The target is a sigma 54-interacting transcriptional regulator from Enterobacteriaceae, possibly just one domain of it: LNVLISGETGTGKELVAKAIHEASPRAVNPLVYLNCAALPESVAESELFGHVKGAVTGAISNRSGKFEMADNGTLFLDEIGELSLALQAKLLRVLQYGDIQRVGDDRSLRVDVRVLAAT

The starting design is a 68-residue minibinder: MKLKIRKMTKEELKKTLQKLKEQGITLYPIADAKFDFVMIVELGKDKYAVIFFSKDGKDNEAYIVTIE

Predicted structure:
Amino acid sequence: LNVLISGETGTGKELVAKAIHEASPRAVNPLVYLNCAALPESVAESELFGHVKGAVTGAISNRSGKFEMADNGTLFLDEIGELSLALQAKLLRVLQYGDIQRVGDDRSLRVDVRVLAAT
Amino acid sequence: MKLKIRKMTKEELKKTLQKLKEQGITLYPIADAKFDFVMIVELGKDKYAVIFFSKDGKDNEAYIVTIE
Repeated sequence: LNVLISGETGTGKELVAKAIHEASPRAVNPLVYLNCAALPESVAESELFGHVKGAVTGAISNRSGKFEMADNGTLFLDEIGELSLALQAKLLRVLQYGDIQRVGDDRSLRVDVRVLAAT
Repeated sequence: MKLKIRKMTKEELKKTLQKLKEQGITLYPIADAKFDFVMIVELGKDKYAVIFFSKDGKDNEAYIVTIE
């Protein structure tokens, strides 16, 4: 099976992730990107799940996370091994149960996301 | 650019999953998942394993993808 990707630039992993998204039923919906490699644990958690006002130092407003941005679409998490074991465990629960919680909020948000993780 | 795709054997998949475990990746095995989950593992230059995890954790589909 051959798939032609015309005119594309990027890392090999990014090209593969884009091809998976574009070949899927979700192709018309967002492909949201997060590179896990350069983020402290609390920043990575807030990027993924968002936060409510006051939940972390400097949180002056509520913020949606990448999971919310990727709703009905695809979330590509590059360098997944850079996440702490604790954050990987939280992510595993999210993958299993389908609910996310913003940091500092105990209410669940339901999203429908395909997750692509790369090493 | 062109992607060349073939299915991974069960032995290739087993070895790849064990390698991920040794690297500290703890996101699998997943049972009863609500989200679709796919892992992209670099095997070498322009060569990747793409693992589509089944939601019940039983019959994962996996492919070798080569960029040419």

The site has two exposed strands. Binder residues 1 to 5 pair with target L1 to I5, and binder residues 36 to 40 run beside target V115 to T119. A long binder loop follows the target's helical surface from I80 to Y97, while the binder's sheet covers the target helix from G12 to I20. All structures and mutation effects here are computed by a model, not measured. Each step mutates the working design, the best binder so far.

Step 1 makes K34E+D36K+I40V. Binder K34 hydrogen-bonds through its backbone to target L95 and Q96, D36 forms a salt bridge with target R114, and I40 rests against target V16, A17, I20 and A118. The predicted loss is large, and the mutations are dropped. Those hydrogen bonds and the bridge disappear, E34 and K36 pair instead with target R26 and D112 respectively, and V40 no longer reaches A17 or I20. The charge reversals may pull the loop out of place, though the smaller valine could also contribute.

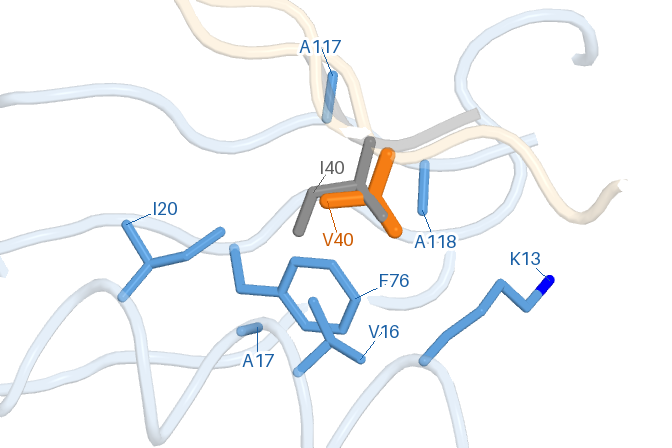
I40V near target V16, A17, I20 and A118, with the old side chain gray, the new one orange and target residues blue. The close-ups each come from a single predicted structure, whose polar contacts are dashed; the text goes by what most predictions agree on, which may be fewer bonds.

Step 2 tries D36E alone, lengthening the acid that pairs with target R114. By the model, binding is about as likely as before, so D36 stays. Glutamate keeps both the salt bridge and the backbone bond to target V115, probably because the flexible arginine accommodates the extra methylene.

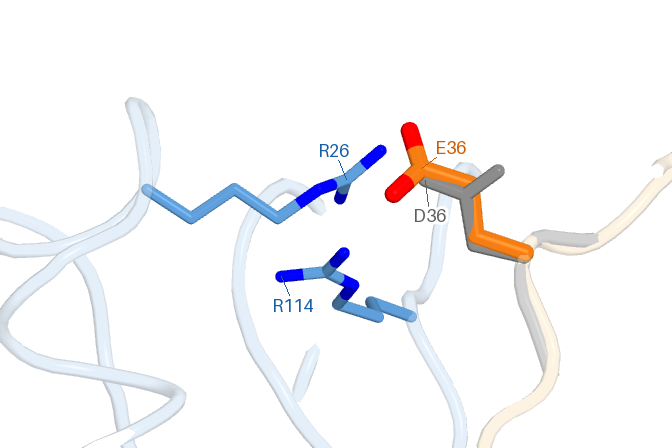
D36E beside target R26 and R114.

Step 3 is F37W+I67L. Binder F37 lies against target L95, V115 and A117, and I67 against target G12. This variant is less likely to bind, by the model, and is set aside. L67 still meets G12, but W37 loses A117, and neighboring D36 loses its backbone bond to V115. The bulky indole may be prying the paired strands apart.

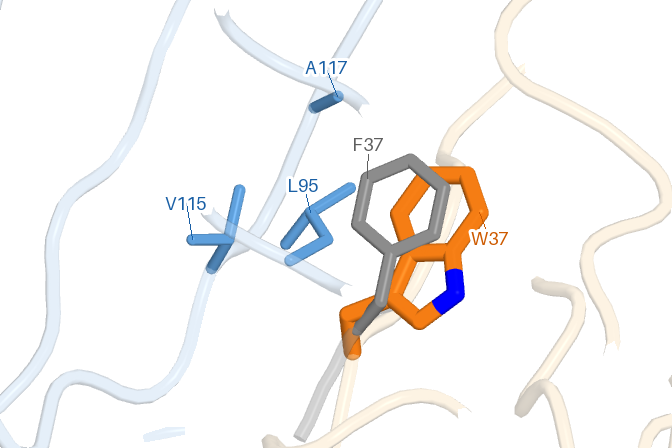
F37W among target L95, V115 and A117.

Step 4, F35N+F37L, replaces two aromatic rings. Binder F35 touches target F67, V94, L95, G98 and V111, while F37 covers target L95, V115 and A117. The result is a predicted gain, and both mutations enter the working design. N35 hydrogen-bonds to the backbone of target V94 and V113, and L37 retains L95 and V115. A small amide can satisfy exposed backbone groups as a phenyl ring cannot, which may outweigh the lost packing, although either mutation could be responsible.

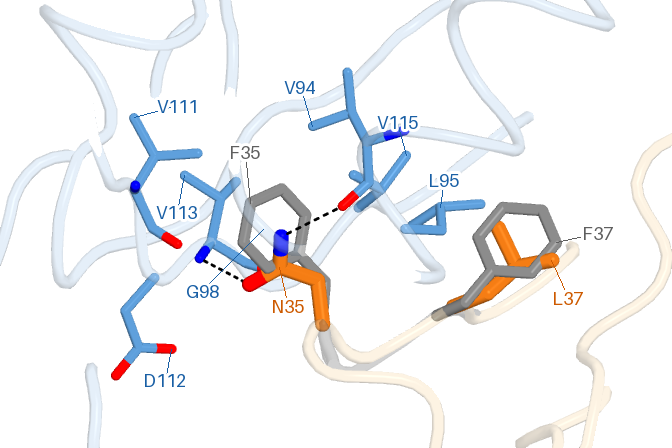
F35N and F37L with target V94, L95, V113 and V115.

Step 5 combines L20G+L37P+V50G. Binder L20, in the helix, grazes target T119; L37 contacts target L95 and V115; and V50 meets target I20. The model finds binding far less likely, and none is kept. Neither glycine holds a lasting contact, P37 only brushes V115, and binder N35 loses its bonds to target V94 and L95. Proline probably distorts the strand, while the glycines may loosen the binder's own fold.

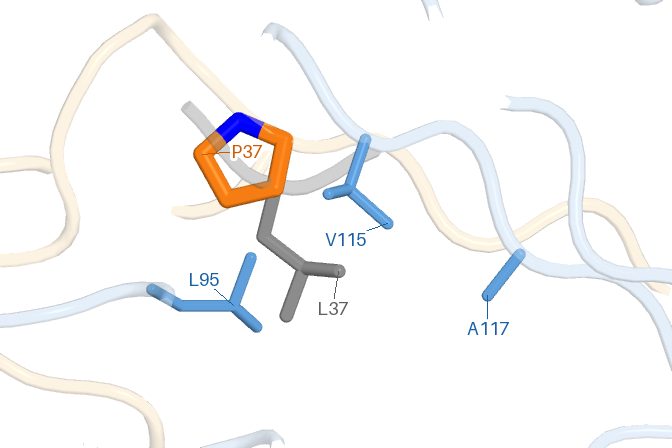
L37P beside target L95, V115 and A117.

Step 6 makes L20G+L37I+V50A at the same positions, which face target T119, the L95 and V115 pair, and I20 respectively. A large predicted loss again leaves the working design as it was. I37 keeps leucine's partners, A50 hardly reaches I20, and binder A31 loses a backbone bond to target Q96. Proline is therefore not needed for such a loss, and suspicion falls on the shortened side chains at binder positions 20 and 50.

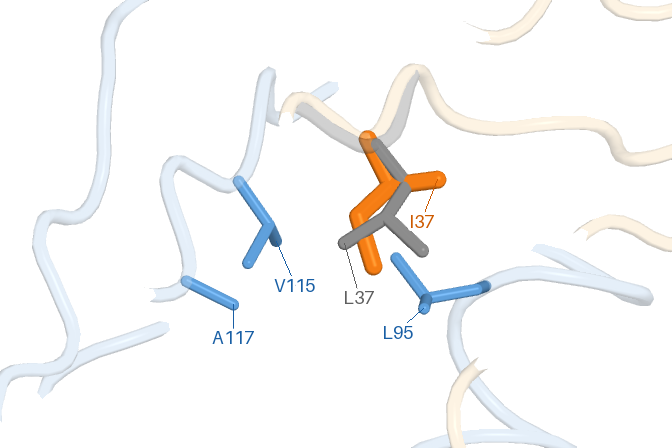
L37I beside target L95, V115 and A117.

Step 7 is N35F+D36G+E42P. Binder N35 bonds to the backbone of target V94 and V113, D36 pairs with target R114, and E42 skims target K13 and T119. The combination brings a predicted loss and is discarded. F35 spreads over the target surface around V94 and V111, and P42 settles against K13 and T119, but the amide's hydrogen bonds and the salt bridge are gone. Added packing seems a poor substitute for them, and glycine and proline may also weaken the strand.

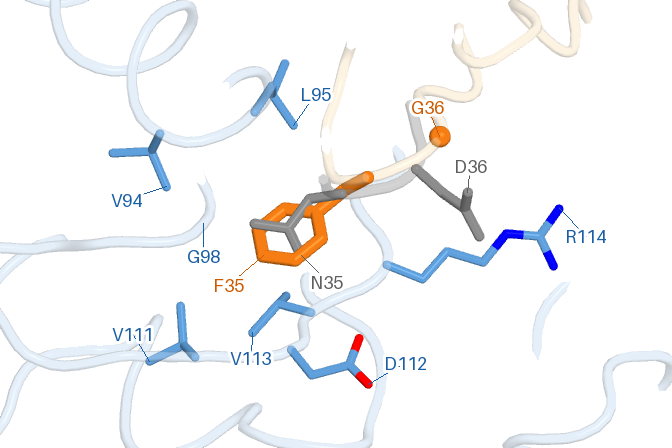
N35F and D36G with target V94, L95, V113 and R114.

Step 8 introduces I30E, at a loop residue in light contact with target Q96. Binding becomes more likely, by the model, and E30 is carried forward. Its backbone now hydrogen-bonds to Q96, and binder P29 comes to rest on target L92. Since the new bond does not use the carboxylate, the benefit may come from removing a beta-branched side chain that restricted the loop.

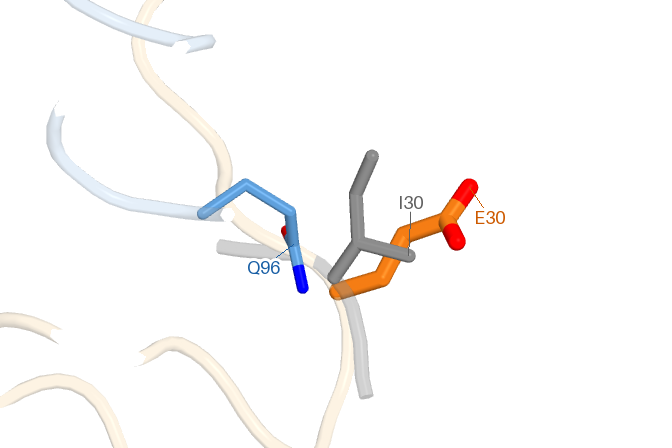
I30E next to target Q96.

Step 9 tests K2S+D36E+E42K. Binder K2 brushes target V3 and L4, D36 bridges to target R114, and E42 grazes target K13 and T119. The prediction hardly moves, so the working design stands. E36 adds a salt bridge to target R26, while S2 and K42 remain marginal. The extra ion pair may be worth little because water competes for both charges.

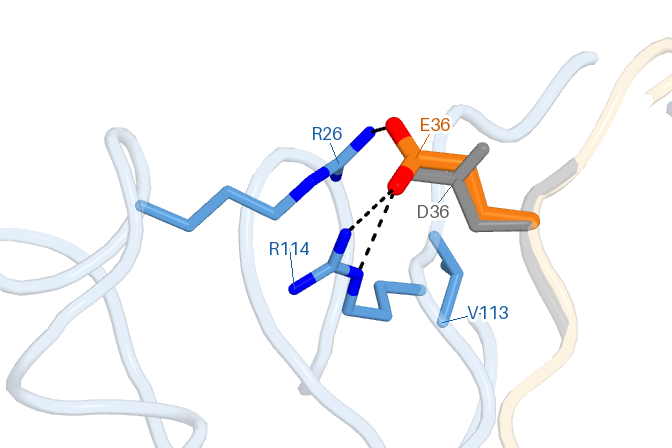
D36E with target R26, V113 and R114.

Step 10 makes I40E+F52W. Binder I40 sits among target V16, A17, I20 and A118, and F52 leans on target I20 and R114. The model predicts a loss, and the pair is rejected. E40 keeps its backbone bonds but trades A17 and I20 for target K13, while W52 loses R114. Placing a carboxylate on this nonpolar patch is probably costly, though the tryptophan may share the blame.

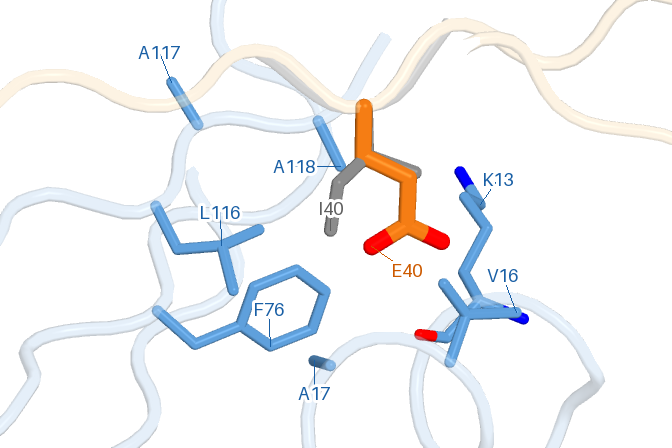
I40E among target K13, V16, A17 and A118.

Step 11, E30L+I40M, alters the residue bonded through its backbone to target Q96 and the isoleucine on that same nonpolar patch. There is no clear predicted change, and neither is adopted. L30 preserves the bond, and M40 contacts target K13, V16, A17, L116 and A118. Binder position 40 apparently accepts another sizable hydrophobic residue, and position 30 seems not to need a charge.

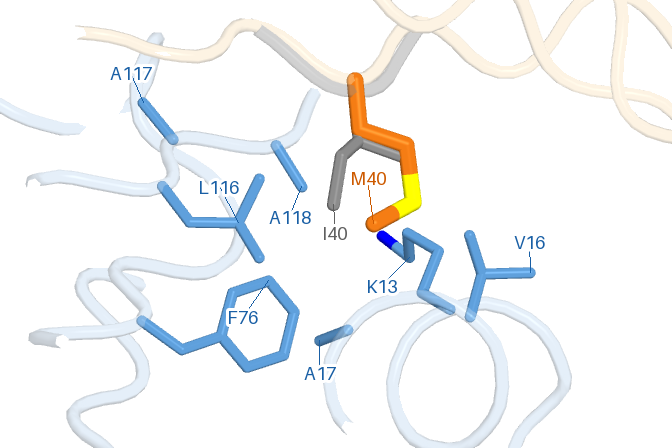
I40M among target K13, V16, A17, L116 and A118.

Step 12 is Y28R+D32G+E68Q. Binder Y28 lightly touches target L92, D32 grazes target Q96, and E68 has no stable partner on the target. Together they give a predicted gain and join the working design. R28 and G32 stay peripheral, and Q68 just reaches target N2. Elsewhere, binder I25 gains target G81 and binder P29 gains target L95. Glycine may let the loop settle closer, but the mutated residues' own contacts do not explain the result.

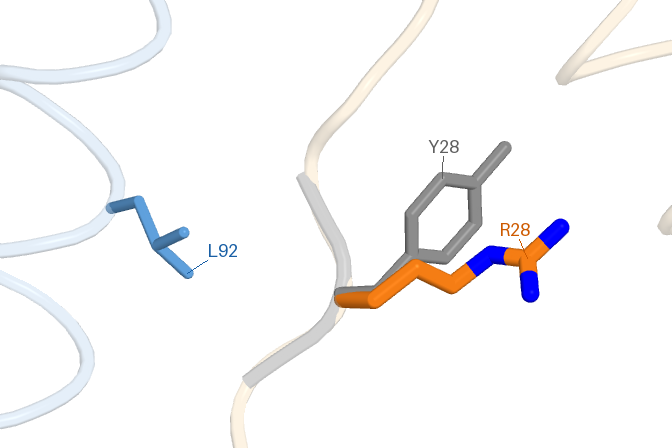
Y28R next to target L92.

Step 13 combines E30Q+Y48E+I67M. Binder E30 has its backbone bond to target Q96, Y48 covers target G12, K13 and V16, and I67 also meets G12. By the model, the variant is about equally likely to bind, and it is not retained. Q30 and M67 preserve the old contacts, whereas E48 touches only K13. An acid near that lysine may offset the lost aromatic packing.

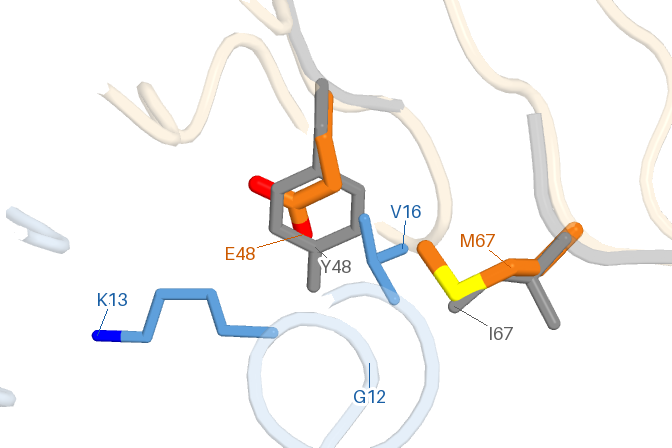
Y48E and I67M with target G12, K13 and V16.

Step 14 tries Q23M+D36E+E42K. Binder Q23 skims target T119, E42 now bonds to T119 through its backbone, and D36 pairs with target R114. The predicted outcome is level, and nothing is carried forward. M23 lies against T119 as binder I25 loses that contact, so one may simply replace the other. K42 keeps the backbone bond, and E36 again adds target R26 without evident benefit.

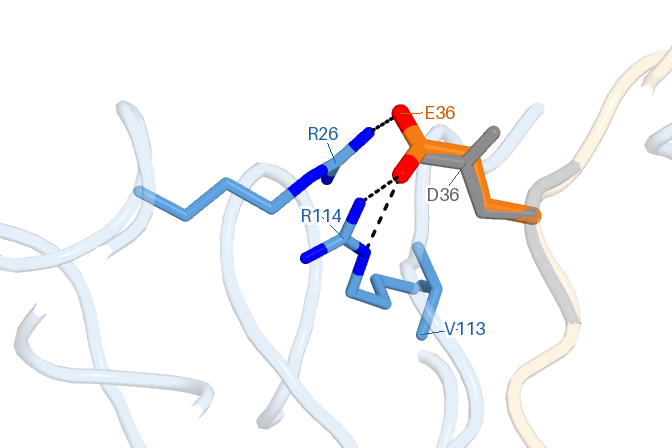
D36E near target R26, V113 and R114.

Step 15 shortens the binder residue resting on target G12, with I67V. The model sees essentially no difference, and isoleucine remains. V67 makes only glancing contact with target G12, L15 and V16, which suggests that close packing at this edge contributes little.

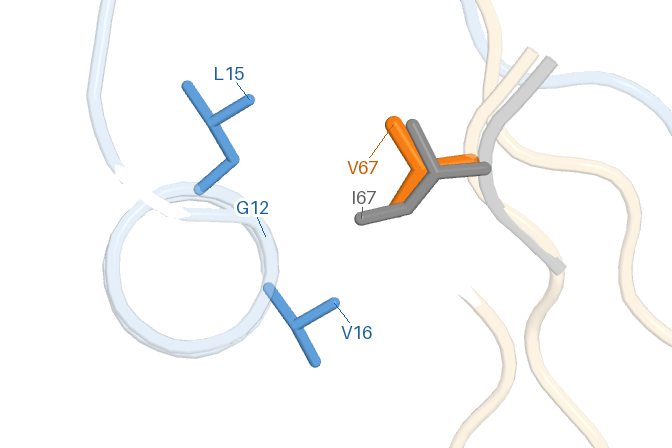
I67V near target G12, L15 and V16.

Step 16 makes M1V+L27Y. Binder M1 pairs with the backbone of target I5 and touches target L15, while L27 nestles among target I80, Q88, L91 and L92. Binding is predicted to be less likely, so both are dropped. V1 keeps the pairing but loses L15. Y27 shifts to target L92 and L95, and binder G24 and I25 lose contacts with target Q88, I80 and G81. Tyrosine may be too large for leucine's niche, lifting the adjacent loop.

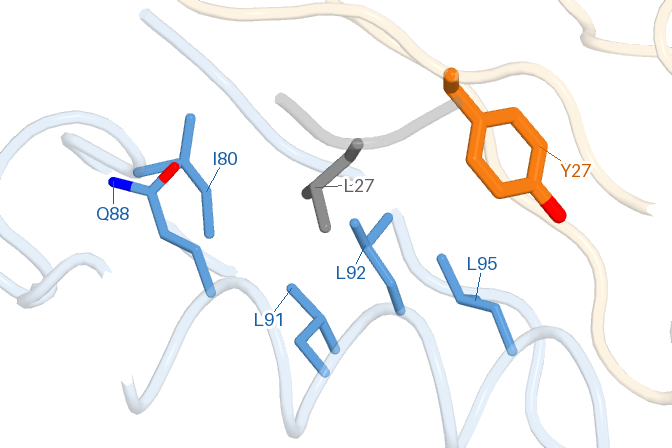
L27Y with target I80, Q88, L91, L92 and L95.

Step 17 is L3E+I25V+A33T. Binder L3 pairs with the backbone of target V3 and leans on target I5; I25 touches target I80, G81 and T119; and A33 meets target Q96. A large predicted loss rules out the set. E3 has no lasting target contact, V25 keeps only I80, and T33 stays on Q96. A charge at position 3 plausibly disrupts the first strand's pairing, though the loop mutations may add to the damage.

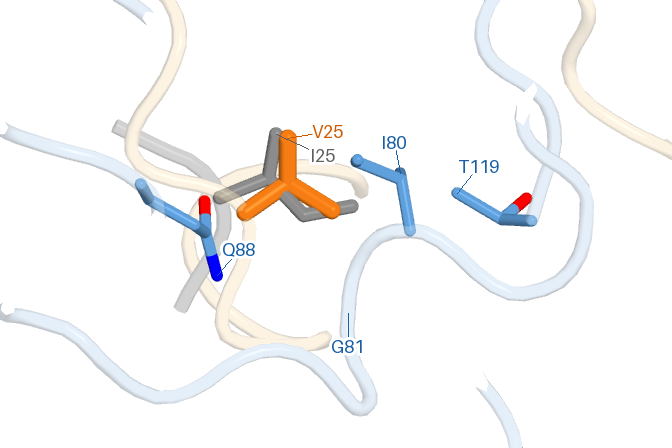
I25V with target I80, G81, Q88 and T119.

Step 18 tests E30K+V38I. Binder E30 bonds through its backbone to target Q96, and V38 lies against target R114 and L116 while pairing with target V115 and A117. Neither gain nor loss is predicted, and the working design is unchanged. K30 keeps the bond despite the reversed charge. I38 reaches target I20, but binder F52 loses I20 and R114, so the two side chains may compete for space.

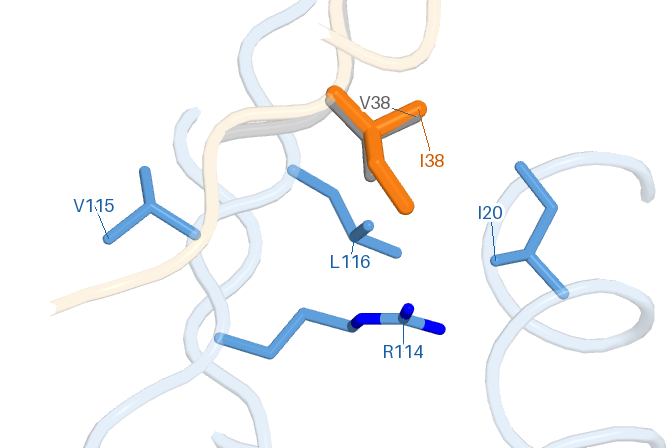
V38I among target I20, R114, V115 and L116.

Step 19 makes L3M+K34I. Binder L3 contacts target V3 and I5, while K34 bonds to the backbone of target L95 and Q96 and lies along target Q96 to G98. The modelled likelihood of binding holds steady, and the pair is not taken up. M3 keeps leucine's contacts and adds target L15, V16 and A19, and I34 reproduces lysine's. Position 3 thus seems to accept another hydrophobic residue, and position 34 to need no positive charge.

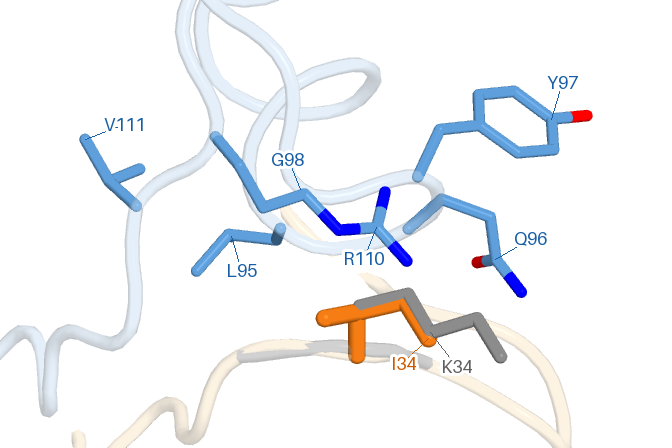
K34I along target L95, Q96, Y97 and G98.

The best design overall is the one from step 12. It carries Y28R+I30E+D32G+F35N+F37L+E68Q, has a confidently predicted interface, and is far more likely to bind than the start, by the model. Its sequence is: MKLKIRKMTKEELKKTLQKLKEQGITLRPEAGAKNDLVMIVELGKDKYAVIFFSKDGKDNEAYIVTIQ

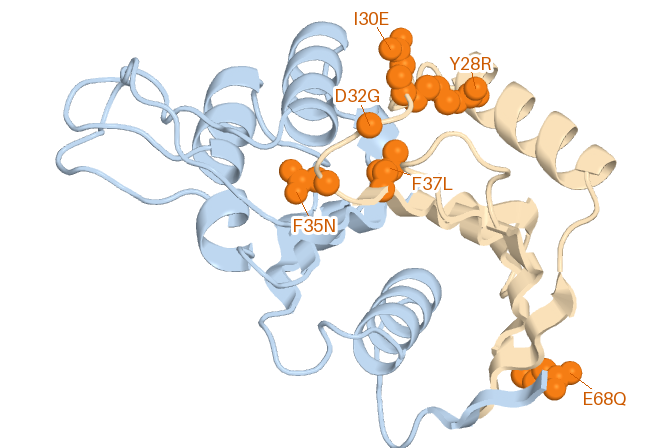
The whole final complex, with the target pale blue, the binder pale orange and side chains that differ from the start as orange spheres.

Against this target, the predictions favor a binder that pairs with both exposed strands and surrounds those backbone bonds with well-fitted nonpolar side chains. That means leucine or methionine at binder position 3, leucine at 37, valine or isoleucine at 38, and isoleucine or methionine at 40. In the binder loop, I25 and L27 cover the target surface around I80 and L91. The favored polar residues are asparagine at 35, facing the target backbone at V94 and V113, and either acid at 36, facing target R114. Binder position 30 works through its backbone and accepts several residues without beta branching, while 42 and 67 appear tolerant.

The things to avoid are inferred from combined mutations, so each is tentative. The predictions disfavor acids at binder positions 3 and 40, removal of the acid at 36, bulky tyrosine at 27 or tryptophan at 37, proline or glycine in the strand from 36 to 42, and very small residues at 20 and 50, which probably support the binder's own fold.